Mutating a nanobody against a DUF4176 protein

The target is the DUF4176 domain-containing protein from Allobaculum stercoricanis.

Target sequence: MKDFLPLGTIVTLKGGSKRVMIVGRLQQETNNQMIYDYSAVCWPEGMIDSKQVYLFNHEDLAMIWFIGYQDQEEFEVRASLERECSKLNRQSTSL

Starting nanobody, numbered sequentially along the chain: QVQLQESGGGLVQPGGSLRLSCAASGTIGDYDLLGWYRQAPGKERELVASIYTSTIKAYAESVEGRFTISRDNVKNTLYLQMNSLKPEDTAMYYCRDFYTNSWGQGTQVTVSS

Predicted structure:
């Protein structure tokens, strides 16, 4: 079982100091079949132009600065994501 | 309002280990963000580890692989296991509850030969 951070969560990633805001979960990169735990946009700039997003996994997190809004509706979606993540991990071809 | 109290600091030689504890006076929510900060003399306070739930943990690059953050929701306690300590880890260590913006009083960690 894998926990997910809620949408709107603000983090930094390993190897950098730029803060990003999570806007998607279980995201497939357009140019390959890799599935990532999260998609995010720059904080505070947001999605300025086109679909320029950061894609990353839990192990890429450096710091968590803010947890996004959480309620029963979000928890229900989170439970669905955890189930889907289990299926996708079994289908992953990552070595 | 949650009140926080750190303990477990002390003097240790390089390469040694310490386990810091942060006791909370009330229930810490499973979905609260908690963290450990440190402040060395003449430096700004820096976040070194954070935890959301019992499973999502994040670490500053300088402590990754050496420090482990964890929580025990039954005891309402946050922990920082510090291994392979280095002189640059010398600092006052503070725990924080991000939701309430509550801080402990700090516990001193000194790493010297």
């Amino acid at each position: 079982m894998k926990d997910f951070l809620p949408l709107g969560t603000i983090v930094t990633l390993k190897g950098g100091s730029k803060r990003v805001m999570i806007v998607g979960r279980l995201q497939q990169e357009t140019n390959n079949q890799m599935i990532y735990d999260y998609s995010a946009v720059c904080w505070p700039e947001g999605m300025i132009d086109s679909k320029q997003v950061y894609l990353f996994n839990h192990e890429d997190l450096a710091m968590i600065w803010f947890i996004g809004y959480q309620d029963q509706e979000e928890f229900e979606v989170r439970a669905s994501l955890e189930r889907e993540c289990s299926k996708l991990n079994r289908q992953s071809t990552s070595l | 309002q949650v009140q926080l109290q750190e303990s477990g600091g002390g003097l240790v030689q390089p390469g040694g280990s310490l386990r810091l504890s942060c006791a909370a006076s009330g229930t810490i929510g499973d979905y609260d963000l908690l963290g450990w900060y440190r402040q060395a003399p003449g430096k700004e306070r820096e976040l070194v580890a954070s935890i959301y739930t019992s499973t999502i943990k994040a670490y500053a690059e300088s402590v990754e692989g050496r420090f482990t953050i964890s929580r025990d929701n039954v005891k309402n306690t946050l922990y920082l296991q510090m291994n392979s300590l280095k002189p640059e880890d010398t600092a006052m260590y503070y725990c924080r509850d991000f939701y309430t913006n509550s801080w402990g009083q700090g516990t001193q960690v000194t790493v010297s030969s």

All structures and binding outcomes here are computed predictions, and none was measured in an experiment.

The first variant, F98Q in the binder's CDR3, came out ahead of the starting design in the prediction. The phenylalanine had made no steady contact with the target, whereas glutamine packed against target F66 and I67 and hydrogen bonded to the I67 backbone. Its amide tip probably suited the exposed backbone at the end of this target strand. Elsewhere, binder L33 gained contact with target F66, binder L47 with target W65, and binder S50 formed a hydrogen bond to the target's I64 backbone. Binder T53 lost its hold on target D3, and binder I56 left target F4. F98Q became the baseline.

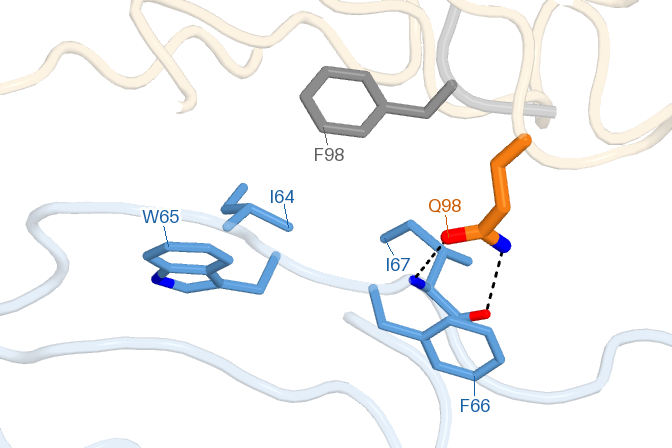
F98Q beside target I64, W65, F66 and I67, with the old side chain gray, the new one orange and the target's residues blue. Each close-up shows one of several predicted models, with close polar atoms joined by dashes; a bond that most other predictions lack is treated as absent in the text.

With L33W in CDR1, predicted affinity was lower. Leucine had rested on a hydrophobic patch formed by target I64, F66 and I67, and tryptophan covered the same residues plus W65. However, the binder lost the S50 hydrogen bond, the L47 contact with target W65 and the Q98 contact with target F66. New contacts from binder Y31 to target R78 and binder T53 to target D3 evidently did not compensate. The large ring may have crowded its neighbors off the strand, and leucine was kept.

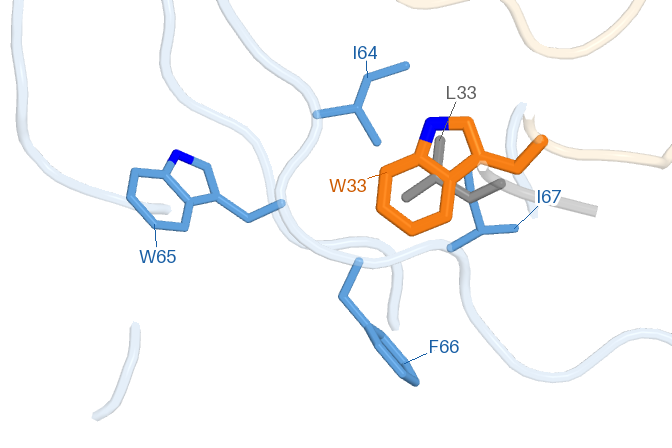
L33W with target I64, W65, F66 and I67.

L33E was expected to be a much weaker binder than the baseline. The prediction found no reliable binding pose, so there were no new contacts to compare. A likely explanation is that a carboxylate is costly to bury against the nonpolar side chains that leucine had covered.

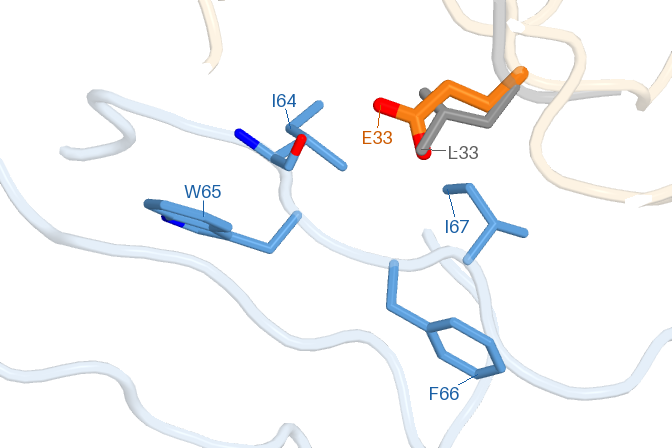
L33E laid onto the earlier design's pose, with target I64, W65, F66 and I67.

In CDR2, Y52F came out behind in the prediction. Tyrosine had packed against target L5, I67 and Q70 while hydrogen bonding to Q70 and R78. Phenylalanine kept that packing and added target P6 and R78, but without the hydroxyl it lost the hydrogen bonds. Binder T53 regained target D3, while binder L47 let go of target W65 and binder S50 lost its backbone bond. The ring alone seemed to do only part of tyrosine's job, so Y52 stayed.

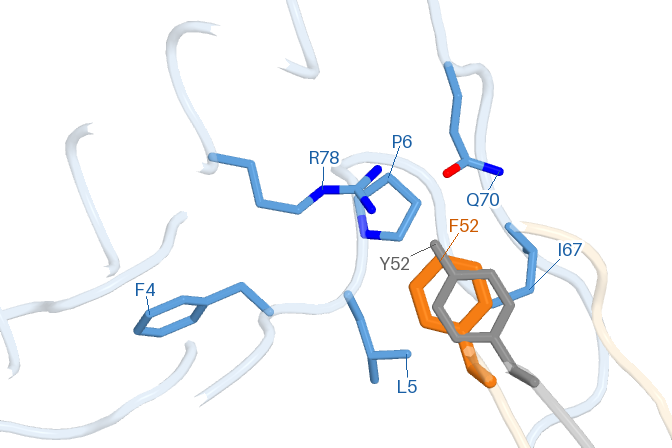
Y52F with target F4, L5, P6, I67, Q70 and R78.

Predicted affinity was far lower for Y52E, and the variant could not be placed on the target with confidence. Glutamate might look like a good partner for target R78, but it also removed the ring that lay against target L5 and I67. Putting a charge beside those nonpolar residues probably cost more than any pairing could repay.

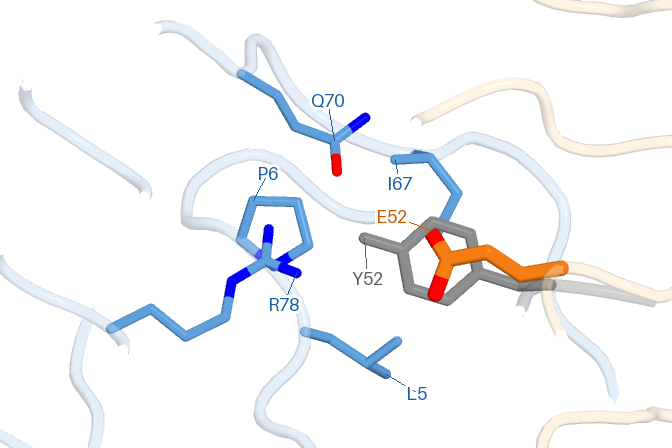
Y52E laid onto the earlier design's pose, with target L5, P6, I67, Q70 and R78.

Back in CDR3, Q98T was expected to be a weaker binder. Threonine made no lasting contact, giving up both the packing on target F66 and I67 and the hydrogen bond to the I67 backbone. The variant still trailed despite gains from binder T53 to target D3, binder I56 to target F4, and a salt bridge from binder E64 to target K14. Threonine is polar too, but was presumably too short to reach, and glutamine remained.

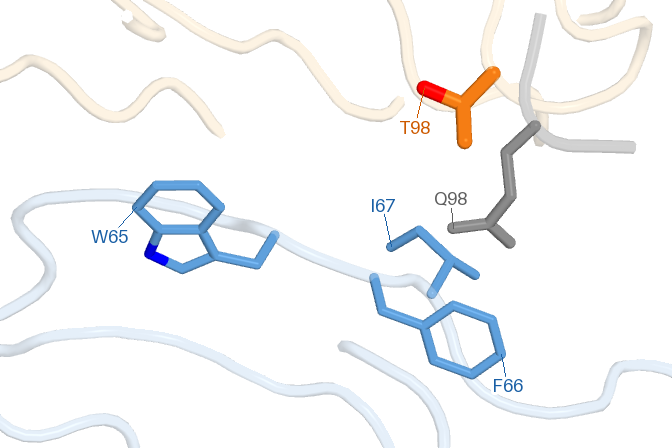
Q98T with target W65, F66 and I67.

Y52R came out far behind in the prediction, with no dependable pose. Arginine is long and can donate hydrogen bonds, but here it would have brought a positive charge close to target R78 in place of a neutral ring. Both repulsion and poorer packing were plausible causes.

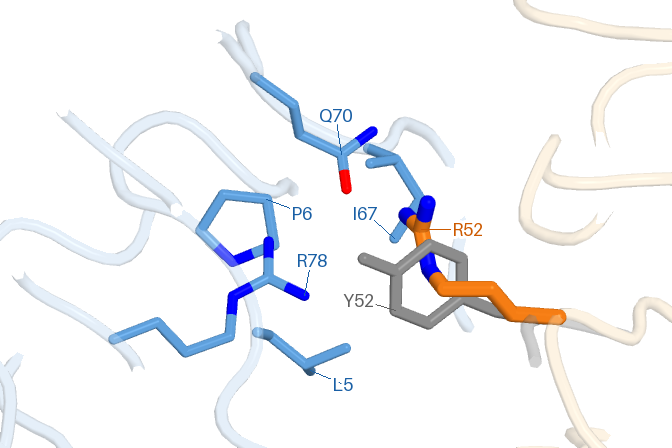
Y52R laid onto the earlier design's pose, with target L5, P6, I67, Q70 and R78.

With I56T in CDR2, predicted affinity was higher. Isoleucine had only leaned against target D3, an acidic loop residue near the N-terminus. Threonine hydrogen bonded to it, and nearby binder T53 recovered its own hydrogen bond to D3. A small hydroxyl side chain was probably a better neighbor for that carboxylate than a purely hydrocarbon one. I56T joined F98Q in the baseline.

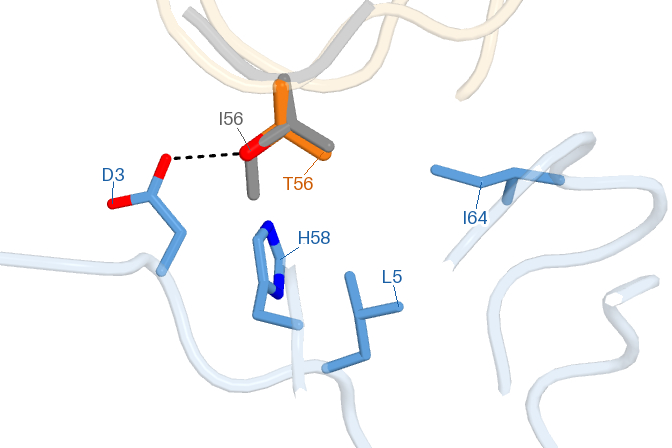
I56T with target D3, L5, H58 and I64.

Y52R, now on the baseline containing T56, was expected to be a much weaker binder. Once more no convincing pose emerged. The change at binder position 56 had evidently not made up for losing tyrosine's packing and its hydrogen bonds to target Q70 and R78.

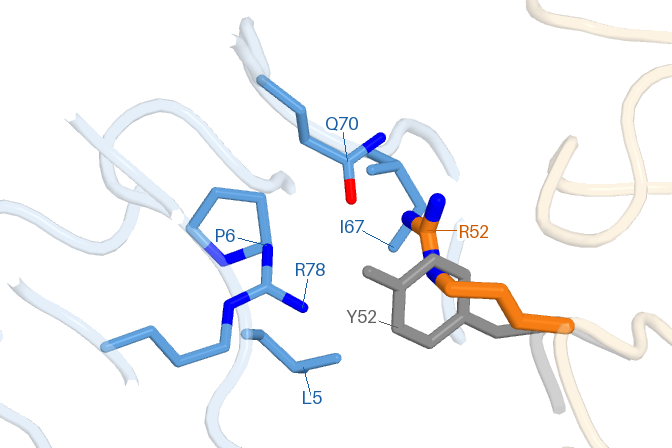
Y52R laid onto the earlier design's pose, with target L5, P6, I67, Q70 and R78.

Y31R in CDR1 came out about level with the baseline in the prediction. Like tyrosine, arginine packed against F75 on a target helix and hydrogen bonded to target Q70 through its own backbone, an interaction that needs no particular side chain. It added a salt bridge to target D3, but also sat near the positive charge of target R78, and binder T56 lost its bond to D3. These gains and losses may have cancelled. Y31 was retained.

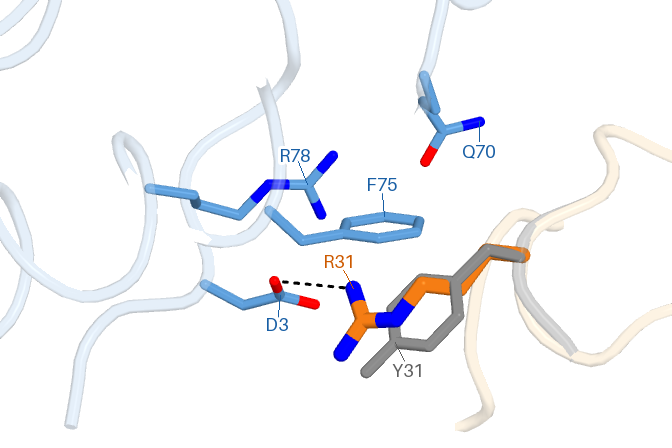
Y31R with target D3, Q70, F75 and R78.

For L33G, predicted affinity was far lower, and no trustworthy pose was found. Glycine left no side chain to cover target I64, F66 and I67. Together with the tryptophan and glutamate variants, this suggested that the patch called for a hydrophobic side chain of moderate size, as leucine provided.

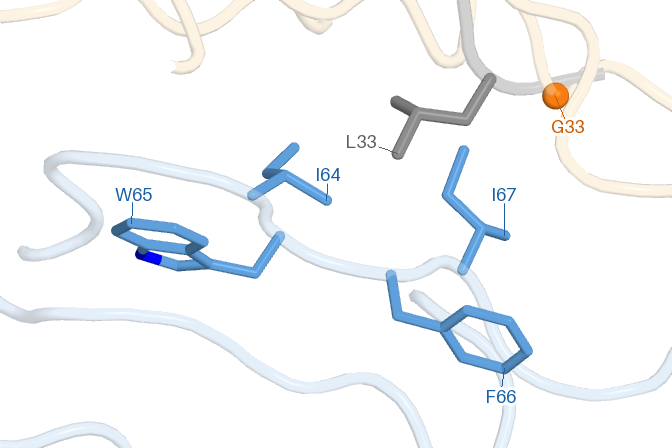
L33G with target I64, W65, F66 and I67.

Q98F, which restored the starting residue, came out behind in the prediction. Phenylalanine only grazed target W65, and glutamine's packing on target F66 and I67 disappeared along with its backbone hydrogen bond. With both a large nonpolar residue and a short polar one falling short, glutamine's advantage seemed to lie in combining reach with a polar tip. It stayed in the baseline.

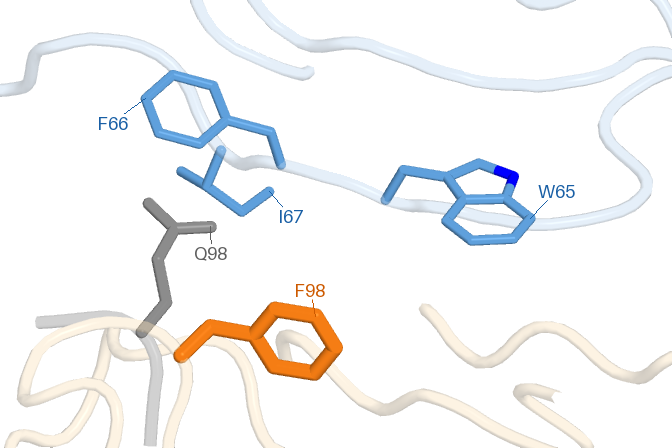
Q98F with target W65, F66 and I67.

A58G in CDR2 was expected to be a much stronger binder. Alanine had packed against target M63 and I64, while glycine only brushed A62, M63 and I64, and binder T56 gained contact with the target's H58. These contacts did not readily explain so large a gain. Removing the methyl group may have let CDR2 settle more comfortably against the target strand, or glycine may have allowed a more favorable backbone shape. A58G was carried into the baseline alongside F98Q and I56T.

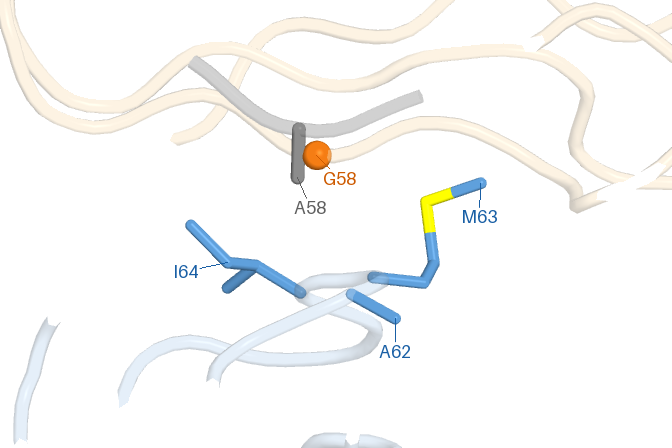
A58G with target A62, M63 and I64.

Y52N came out far behind this baseline in the prediction. Asparagine made only glancing contact with target D3, L5 and I67, and tyrosine's hydrogen bonds to target Q70 and R78 were gone. It was probably too short to reach the polar partners and too polar to cover the hydrophobic ones well.

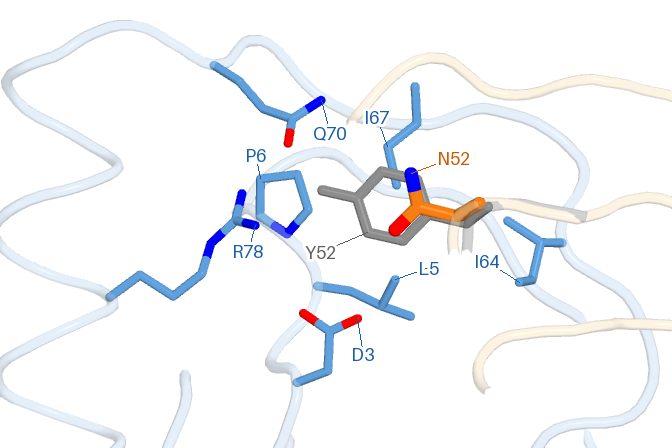
Y52N with target D3, L5, P6, I64, I67, Q70 and R78.

With Y52R on the baseline containing G58, predicted affinity was far lower. This time there was a pose to inspect. Arginine formed a salt bridge with target D3, hydrogen bonded to Q70 and to the backbone of D3 and F4, and packed against L5 and I67. The backbone of binder T55 also bonded to target H58. But tyrosine's hydrogen bond to target R78 had given way to two positive charges close together. That repulsion, and the cost of partly burying a charge, may have outweighed a busy-looking set of contacts. Tyrosine stayed.

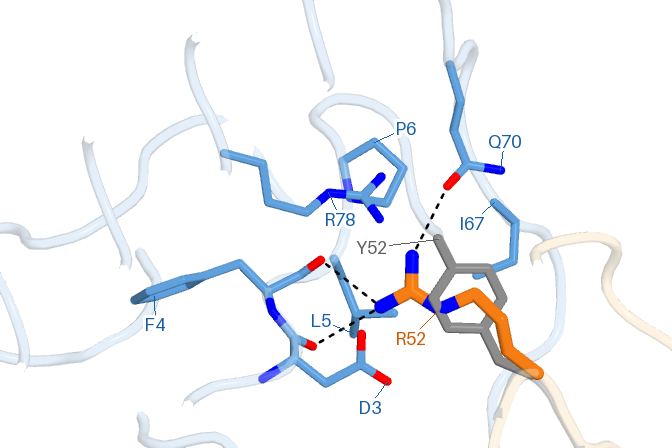
Y52R with target D3, F4, L5, P6, I67, Q70 and R78.

S50T in CDR2 left predicted affinity about unchanged. Threonine preserved serine's hydrogen bond to the target's I64 backbone and added packing against target M63. The shared hydroxyl seemed to be the useful part, with the extra methyl tolerated but bringing no clear benefit. Serine was kept.

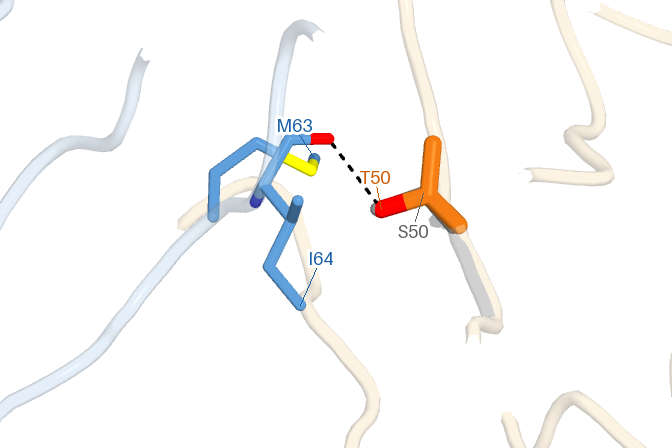
S50T with target M63 and I64.

Y52V was expected to be a weaker binder. Valine packed only against target I67, losing the contact with L5 and the hydrogen bonds to Q70 and R78, although binder T56 picked up target L5. Like phenylalanine, it cost less than glutamate, arginine or asparagine had. This suggested that nonpolar character was the first requirement here, with tyrosine's reach and hydroxyl adding to it. Y52 remained.

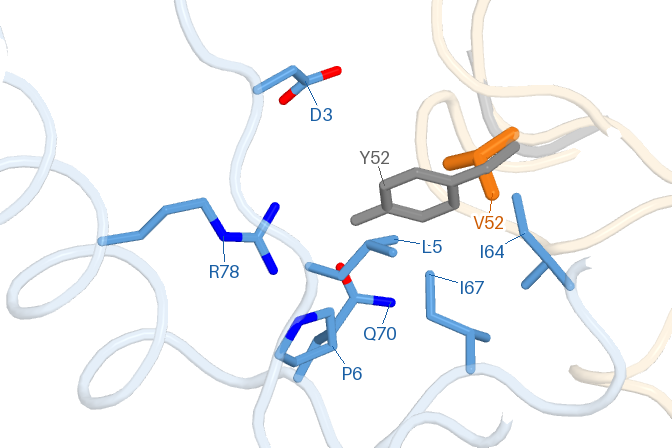
Y52V with target D3, L5, P6, I64, I67, Q70 and R78.

T53N in CDR2 came out roughly even in the prediction. Asparagine kept the hydrogen bond to target D3 but lost threonine's packing against it, while binder T56 gained contact with target I64. Either small, neutral hydrogen bond donor appeared to serve, and the baseline kept threonine.

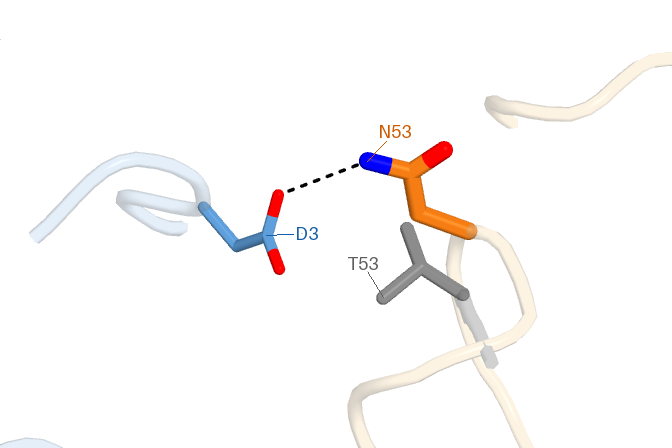
T53N with target D3.

The best design overall carried F98Q, I56T and A58G. It was expected to be a much stronger binder than the starting nanobody, and its interface was predicted with confidence.

Final sequence: QVQLQESGGGLVQPGGSLRLSCAASGTIGDYDLLGWYRQAPGKERELVASIYTSTTKGYAESVEGRFTISRDNVKNTLYLQMNSLKPEDTAMYYCRDQYTNSWGQGTQVTVSS

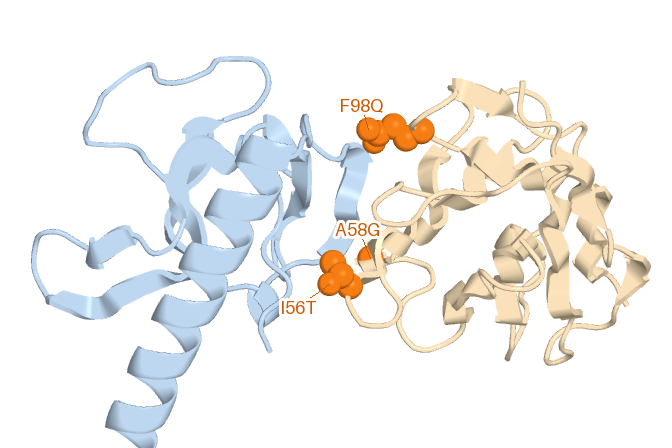
The whole final complex, with the target pale blue, the binder pale orange and the side chains that differ from the start shown as orange spheres.

Taken together, the predictions favored a binder that covered the target's hydrophobic stretch from M63 to I67 while hydrogen bonding to the backbone along it. On the binder, L33 and framework L47 supplied packing, a small hydroxyl residue at 50 bonded to target I64, and the Y59 backbone paired with target A62. Glutamine at binder 98 had the length and polar tip to reach target I67, and glycine was strongly preferred to alanine at binder 58.

Beside that stretch, the predictions favored tyrosine at binder 52 over every replacement tried, with its ring on target L5 and I67 and hydrogen bonds to target Q70 and R78. Small, neutral polar residues suited the edge: threonine or asparagine at binder 53 for target D3, and threonine at binder 56, which in the final design bonded to target H58 instead of D3. Binder 31, against target F75, accepted tyrosine or arginine. The changes to avoid, by these predictions, were above all a charged or short polar residue at 52 and glutamate or glycine at 33, followed by an oversized ring at 33, losing the hydroxyl at 52, and a short or purely hydrophobic residue at 98.